Substitutions in a minibinder designed against Cse2/CasB

The target is the type I-E CRISPR-associated protein Cse2/CasB from Nocardia wallacei.

Target sequence: MTTSTRETTTVERKYRLGDLGRFLDPRLTQLQDNLLRGVPAARADLARLRRGVGKPVGDVPEIWNLTVGDMPDHVRWSRGESYPAVWDDATRTEQAAHAAMTLFAVHQQSMTVRAHKPGTTFGTAVAQLKIRKTANTEAVTRRFTALATAETVEEFLTHARGLITQLRGEGLGFDYARFADDVVALLTPGRQVTVRLAWGRDFHRTTTESTPKTTTKD

Starting binder sequence: GREKLNPQEMEIMKQGYKTYQAYKVYKLWKKMKGPNAPETKEAEKAFKKEKKKLIKLLKNASPKIRKKLLRIAKKPDAKSLFLFIKIVEKVMS

Here is the predicted structure of the unmutated complex.
């Protein structure tokens, strides 16, 4: 437990971030804050990031420094990859950072509210989407199930992108720092089941649904 | 099932990876905007910096380690290792 002074405006997380989530959280927050303030450089960065969606790490040099270029070694290698197989593919944390930052850019575009919401997990956000009166609950549930049972990270990210488009339409956001940590776990042998169970619990949480009073979003 | 690397060998391979990634970024910028664009020059500087670090690690390593890593790099049919092989061979010459 830290005893130091904390950040200025925060929602306390009921979970810890991993190394990647801690690396990305301030970057996501700063980019989002600048974008909502109308900073032109942030808008340009968002546009660049969107061009990276679905592309391999490193194929879009314009976003290298926005995603993985400044990543410290302890983050870059936090999941144990160490030699030749990694060179053909980016490290797990690099792949997750690329996915999280590019999907965040798709999500935040044209939104006047925060797409990156510390403390709200991806499964929780999709559960909120599921109960919206404009939503097809069966279709949302099928896509979330397909995402949660995806065999590859590419399949997972395809379904995530579809759900993110719907979340954007409803003004709903989620914790992209935690999402990045979850993608790392998906890529890590032996960690996938734990992540999928956590998503399922968040998506099906009944105690969170007992009070449907929500504030109207602009 | 892969050959194990000690911490020094691991450090060299990780630096090789970083050098290769910096090389890729430099080559993509050069293709996109030519050799004289500010982005290309910055990427080239970053690549040369990583390459220098790799060469230093290889020079501080024993010839036995260099030969081991070269052998390992040549076994896989992975195009990403061509730059590492060239750098190791140059240090060994």
């Amino acid at each position: 437990m830290t005893t130091s002074t904390r950040e200025t405006t925060t929602v306390e997380r009921k979970y810890r971030l991993g190394d990647l989530g801690r690396f990305l959280d301030p970057r996501l927050t700063q980019l989002q804050d600048n974008l909502l303030r109308g900073v032109p450089a942030a808008r340009a960065d968002l546009a660049r990031l969107r061009r990276g969606v679905g592309k391999p790490v490193g194929d879009v040099p314009e976003i290298w420094n926005l995603t993985v270029g400044d990543m410290p070694d302890h983050v870059r290698w936090s999941r144990g990859e160490s030699y030749p197989a990694v060179w053909d593919d980016a490290t797990r944390t690099e792949q997750a950072a690329h996915a999280a930052m590019t999907l965040f850019a798709v999500h935040q575009q044209s939104m006047t509210v925060r797409a990156h919401k510390p403390g709200t997990t991806f499964g929780t956000a999709v559960a909120q989407l599921k109960i919206r009166k404009t939503a097809n609950t069966e279709a949302v549930t099928r896509r979330f199930t397909a995402l949660a049972t995806a065999e590859t990270v590419e399949e997972f990210l395809t379904h995530a992108r579809g759900l993110i488009t719907q979340l954007r339409g409803e003004g709903l956001g989620f914790d992209y720092a935690r999402f990045a940590d979850d993608v790392v776990a998906l890529l890590t042998p032996g960690r996938q089941v734990t992540v999928r169970l956590a998503w399922g619990r968040d998506f099906h949480r009944t105690t969170t649904e007992s009070t449907p009073k929500t504030t109207t979003k602009d | 099932g892969r050959e194990k690397l000690n911490p020094q060998e691991m450090e060299i391979m990780k630096q090789g990876y970083k050098t290769y990634q910096a090389y890729k970024v430099y080559k993509l910028w050069k293709k996109m905007k030519g050799p004289n664009a500010p982005e290309t020059k910055e990427a080239e500087k970053a690549f040369k910096k990583e390459k220098k670090k790799l060469i230093k690690l290889l020079k501080n390593a024993s010839p036995k380690i260099r030969k081991k890593l070269l052998r390992i790099a040549k076994k896989p049919d992975a195009k990403s290792l061509f730059l590492f092989i060239k750098i190791v061979e140059k240090v060994m010459s």

All structures and changes in binding described here come from computational prediction, and none is measured.

The first design carries E3D, in a loop near the binder's N-terminus, and scores about level with the starting sequence. Glu3 only grazes target Tyr83, and the shorter aspartate makes no lasting contact, so there appears to be little to lose. Glu3 is retained.

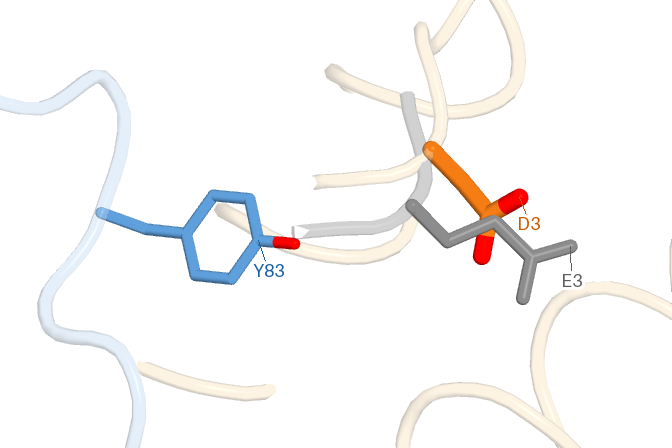
E3D beside target Tyr83, with the old side chain in gray, the new one in orange and target residues in blue. These views use one predicted model apiece and draw its polar contacts as dashes; some don't hold up in repeat predictions, and the text doesn't count them.

L81T, in the binder loop preceding helix 4, scores above the starting design. Leucine and threonine both rest against target Trp87, so the contacts do not explain the gain, although a smaller, more polar side chain may suit this loop. The design becomes the best so far.

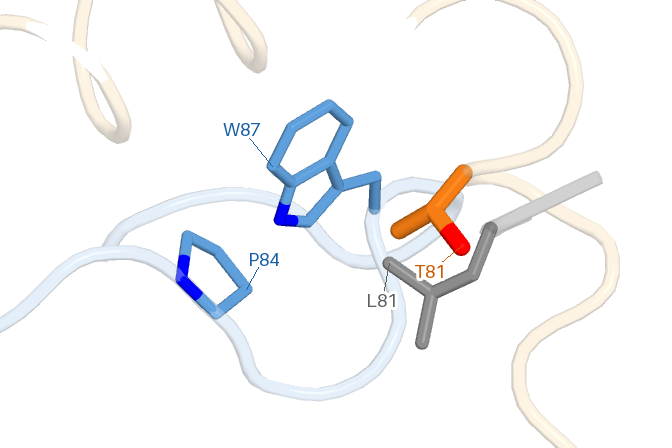
L81T with target Pro84 and Trp87.

With W29Y in helix 1, the design is a poorer predicted binder than the best so far. Trp29 lies against target Pro61 and Glu62, whereas tyrosine reaches only the proline. Reduced coverage of this patch, or a poorly accommodated hydroxyl, may be responsible. Trp29 stays.

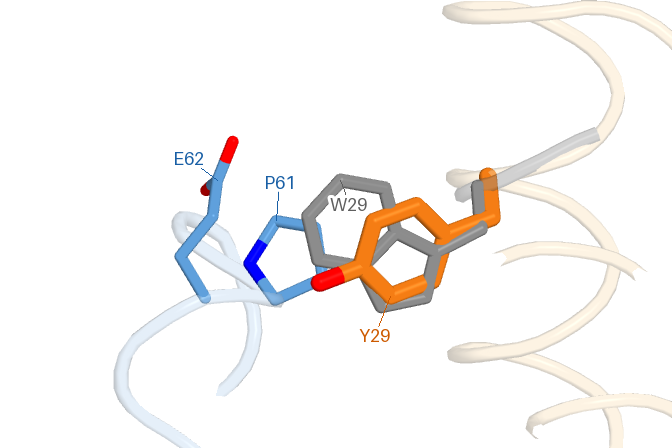
W29Y with target Pro61 and Glu62.

V25F, one helical turn earlier, scores far below the best design so far and is discarded. Valine sits against target Trp64. Phenylalanine keeps that contact and adds Pro61, but binder Gln21 loses its own contact with Trp64, suggesting that the large ring crowds a closely fitted site.

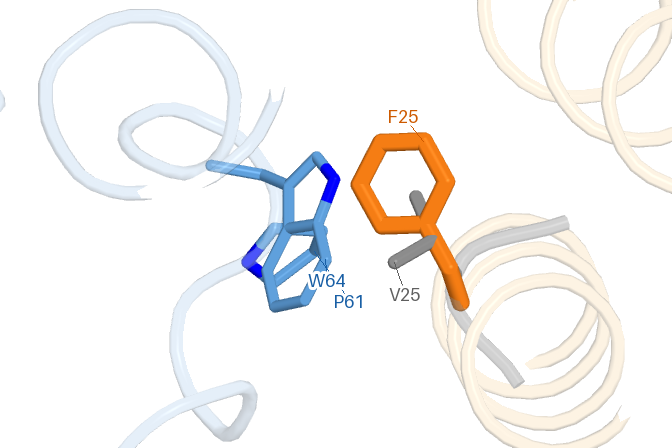
V25F with target Pro61 and Trp64.

The helix 1 substitution K24V gives a much poorer predicted binder and is rejected. Lys24 only brushes target Asp88, and valine has no stable partner. Two nearby hydrogen bonds also disappear, from binder Tyr20 to target Asp88 and from binder Gln21 to the target Trp87 backbone. Removing a positive charge beside an acidic loop, and introducing a residue less favorable to helices, may unsettle the whole region.

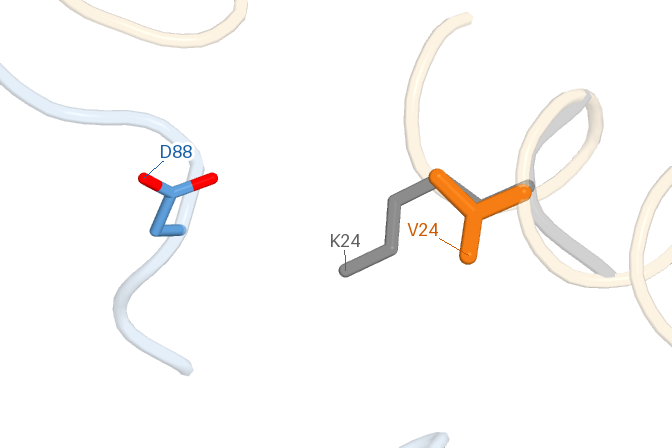
K24V with target Asp88.

L5Q, in the binder's N-terminal loop, scores below the best design so far. Leu5 leans on the ring of target Tyr83, while the polar glutamine does not, and binder Thr81 also parts from target Trp87. The cost may reflect a wider shift in the binder more than the local loss. Leu5 is kept.

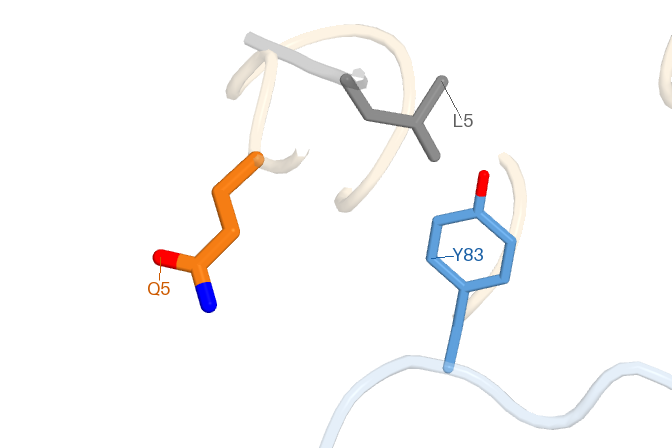
L5Q with target Tyr83.

A design with S80E, in the loop before helix 4, is a poorer predicted binder and is set aside. Ser80 contacts target Trp87 and hydrogen-bonds to its backbone, whereas glutamate only skims Val86, Trp87 and Asp88. Repulsion between the new carboxylate and target Asp88 is a plausible cause.

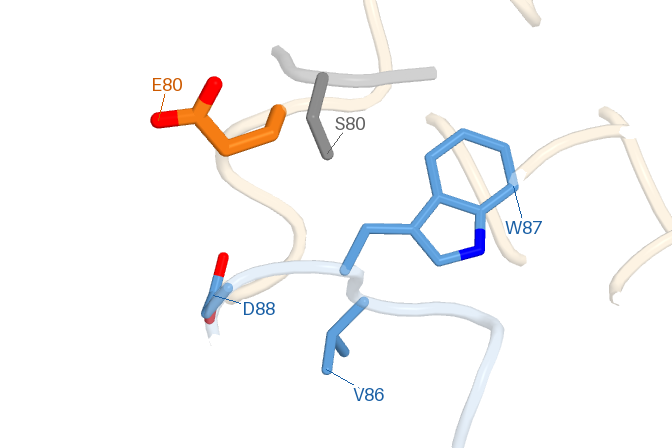
S80E with target Val86, Trp87 and Asp88.

Q21R, in helix 1, scores above the best design so far. Glutamine contacts target Trp64 and hydrogen-bonds to the Trp87 backbone. Arginine preserves both interactions, lies against Asp88 and adds hydrogen bonds to the backbones of Val57, Asp88 and Asp89. Its long reach and multiple donors probably help by linking two target loops. Elsewhere, binder Arg2 gains a hydrogen bond to target Ser82, and binder Lys18 approaches the similarly charged target Arg76. Arg21 is carried forward with Thr81.

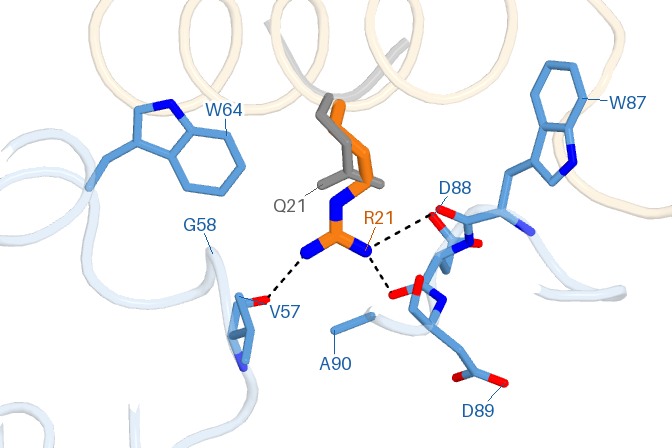
Q21R with target Val57, Trp64, Trp87, Asp88 and Asp89.

Adding M10D, early in helix 1, yields a better predicted binder. Methionine rests on target Tyr83, while aspartate has only marginal contact with Ser82 and Tyr83. Binder Tyr17 now meets Tyr83, however, and binder Ser80 trades a hydrogen bond to target Asp88 for one to the Trp87 backbone. The benefit may therefore be indirect, with the shorter side chain letting the interface settle differently. This is now the best design so far.

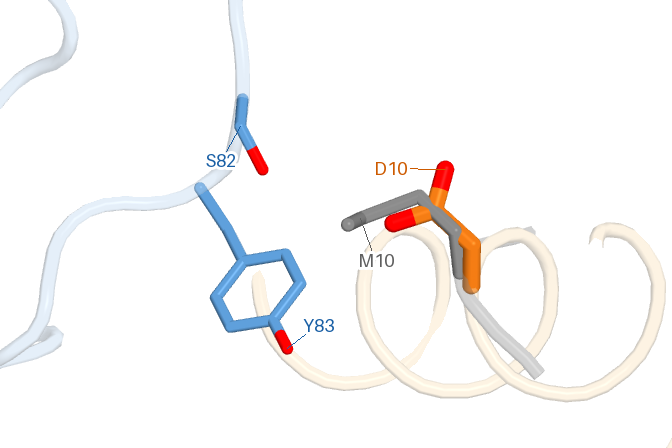
M10D with target Ser82 and Tyr83.

W29F, in helix 1, scores about the same as the best design so far and is not adopted. Like tryptophan, phenylalanine covers target Pro61 and Glu62, which tyrosine did not manage, so an aromatic ring without a hydroxyl seems sufficient. New contacts from binder Arg21 to the target Asp89 backbone and from binder Val25 to target Pro61 bring no clear advantage.

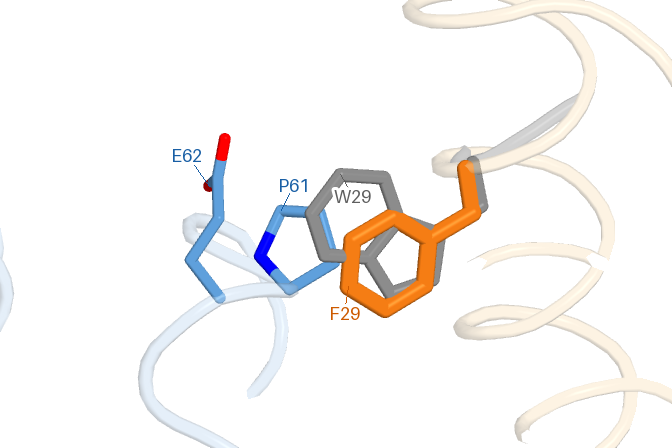
W29F with target Pro61 and Glu62.

The design bearing Y20K in helix 1 falls below the best so far. Tyr20 lies against target Trp87 and Asp88 and hydrogen-bonds to the latter, while lysine keeps only the Trp87 contact. Binder Arg21 also loses its bond to the Trp87 backbone, and binder Tyr17 leaves target Tyr83. New links from binder Lys24 to target Asp59 and binder Ser80 to target Asp88 apparently do not compensate, and Tyr20 remains.

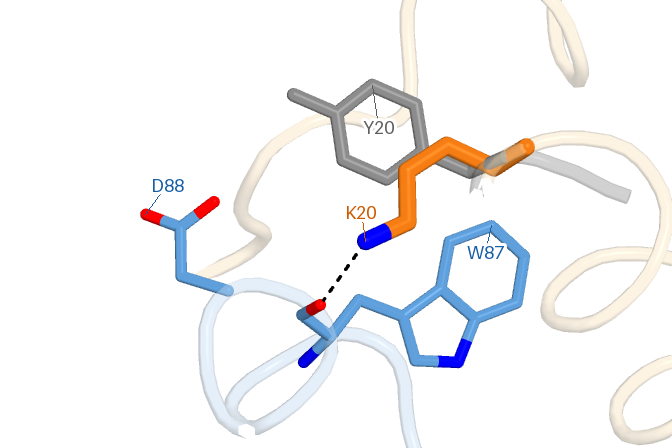
Y20K with target Trp87 and Asp88.

K18L, also in helix 1, leaves predicted binding essentially unchanged. Lys18 forms a salt bridge with target Asp73 but sits close to the positive Arg76. Leucine removes both the attraction and the repulsion, which may roughly cancel, and still lies against target Arg76 and Trp77. The lysine stays.

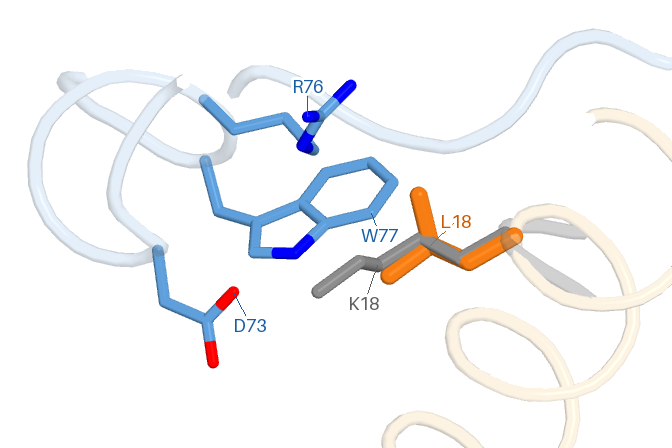
K18L with target Asp73, Arg76 and Trp77.

Reversing a charge in the binder's N-terminal loop with R2E scores on a par with the best design so far. Arg2 contacts target Tyr83, glutamate does not, and binder Leu5 also moves off that ring. These contacts thus look dispensable, so losing one of them is unlikely to explain the L5Q result alone. Arg2 is retained.

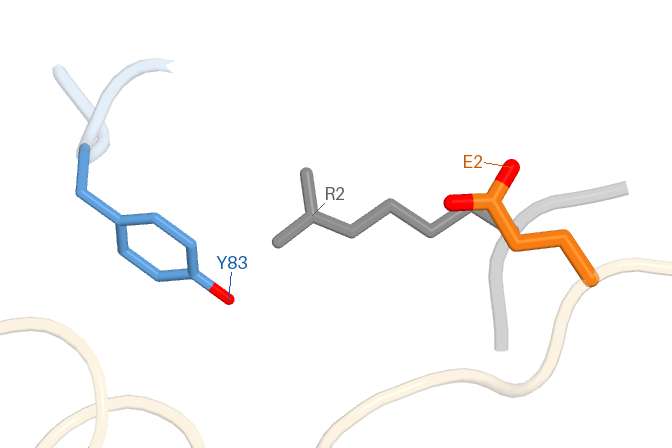
R2E with target Tyr83.

S80A, in the loop before helix 4, is neither a better nor a poorer predicted binder and is not kept. Alanine gives up serine's hydrogen bond to the target Trp87 backbone but sits against Trp87 and Asp88. Neighboring binder Lys79 gains contact with target Val86 and backbone-to-backbone hydrogen bonds with Ala85 and Trp87, which may make up the difference.

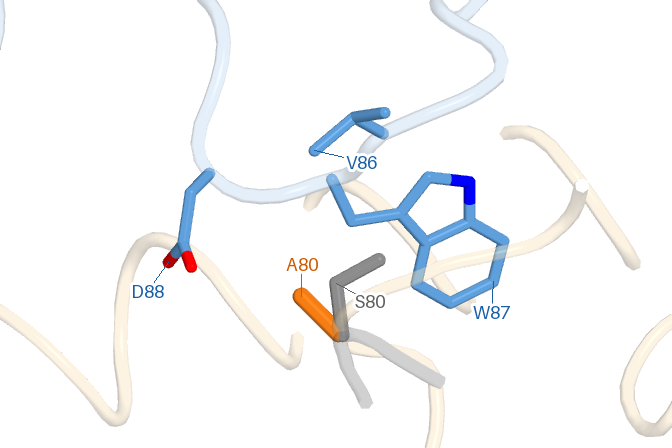
S80A with target Val86, Trp87 and Asp88.

At the same position, S80Y also scores close to the best design so far, and serine stays. Tyrosine replaces the hydrogen bond with contact across target Val86, Trp87 and Asp88, while salt bridges form from binder Arg21 to target Asp88 and from binder Lys24 to target Asp59. Tolerance of both small and large neutral residues suggests that charge was the difficulty with glutamate, although that design lacked Arg21 and Asp10.

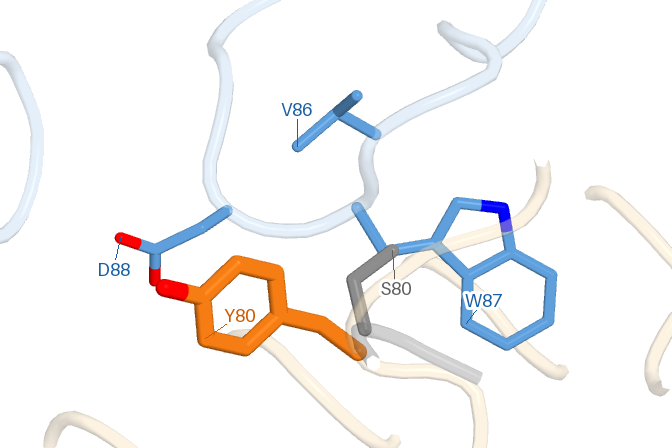
S80Y with target Val86, Trp87 and Asp88.

E11K, in helix 1, makes no appreciable difference to predicted binding and is left out. Neither side chain engages the target consistently, which probably explains why the charge reversal is tolerated.

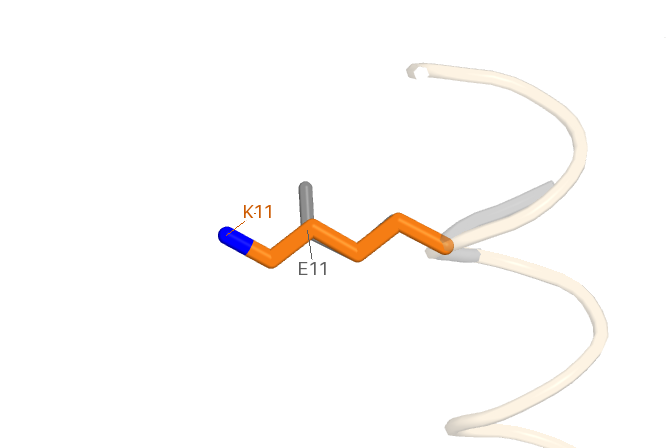
E11K, with no target residue near enough to be drawn.

The helix 1 substitution K14R scores much the same as the best design so far. Both side chains lie against target Trp77 and Tyr83. Arginine adds a hydrogen bond to the target Glu81 backbone, while binder Leu5 loses contact with Tyr83. The extra bond gives no evident net gain, and Lys14 is kept.

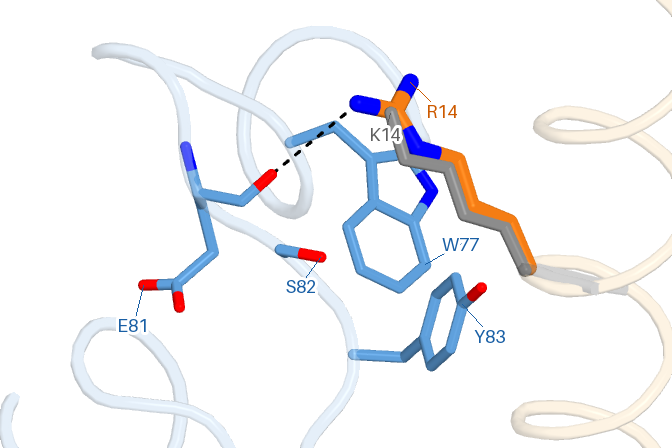
K14R with target Trp77, Glu81, Ser82 and Tyr83.

The best design overall combines L81T, Q21R and M10D. It has a confidently modelled interface and is a far better predicted binder than the starting design.

Final binder sequence: GREKLNPQEDEIMKQGYKTYRAYKVYKLWKKMKGPNAPETKEAEKAFKKEKKKLIKLLKNASPKIRKKLLRIAKKPDAKSTFLFIKIVEKVMS

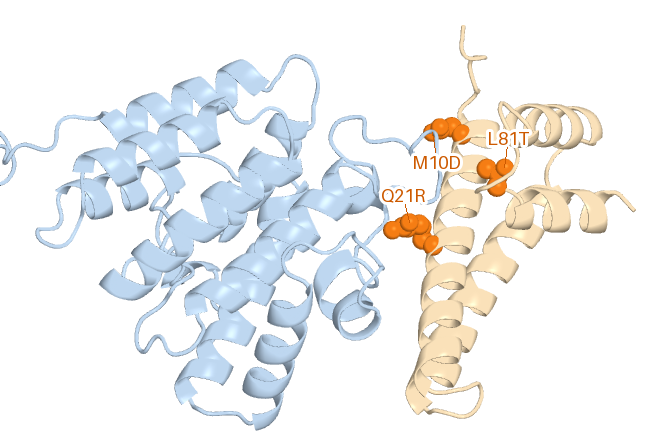
The final complex, with the target in pale blue, the binder in pale orange and side chains that differ from the start as orange spheres.

The predictions favor a binder that lays one helix along the target's aromatic residues and offers hydrogen-bond donors to the acidic loop following Trp87. At the center, binder Arg21 bonds to the backbones of target Val57, Trp87 and Asp88, and binder Tyr20 and Lys24 engage Asp88. Binder Tyr17 spans target Trp77, Tyr83, Trp87 and Glu94, while binder Met13 and Phe84 also contact Trp87, although none of these three was varied. Toward the end of helix 1, the predictions favor a compact valine at binder position 25 against target Trp64, and tryptophan or phenylalanine at 29 over target Pro61 and Glu62.

Elsewhere on the binder, they favor a neutral residue at 80, threonine over leucine at 81, aspartate over methionine at 10 and leucine over glutamine at 5, while positions 2, 3, 11, 14 and 18 tolerate the substitutions tried. The changes predicted to cost most are a bulky ring at 25 and valine in place of Lys24. Lysine at 20, tyrosine at 29 and a negative charge at 80, beside target Asp88, are also disfavored.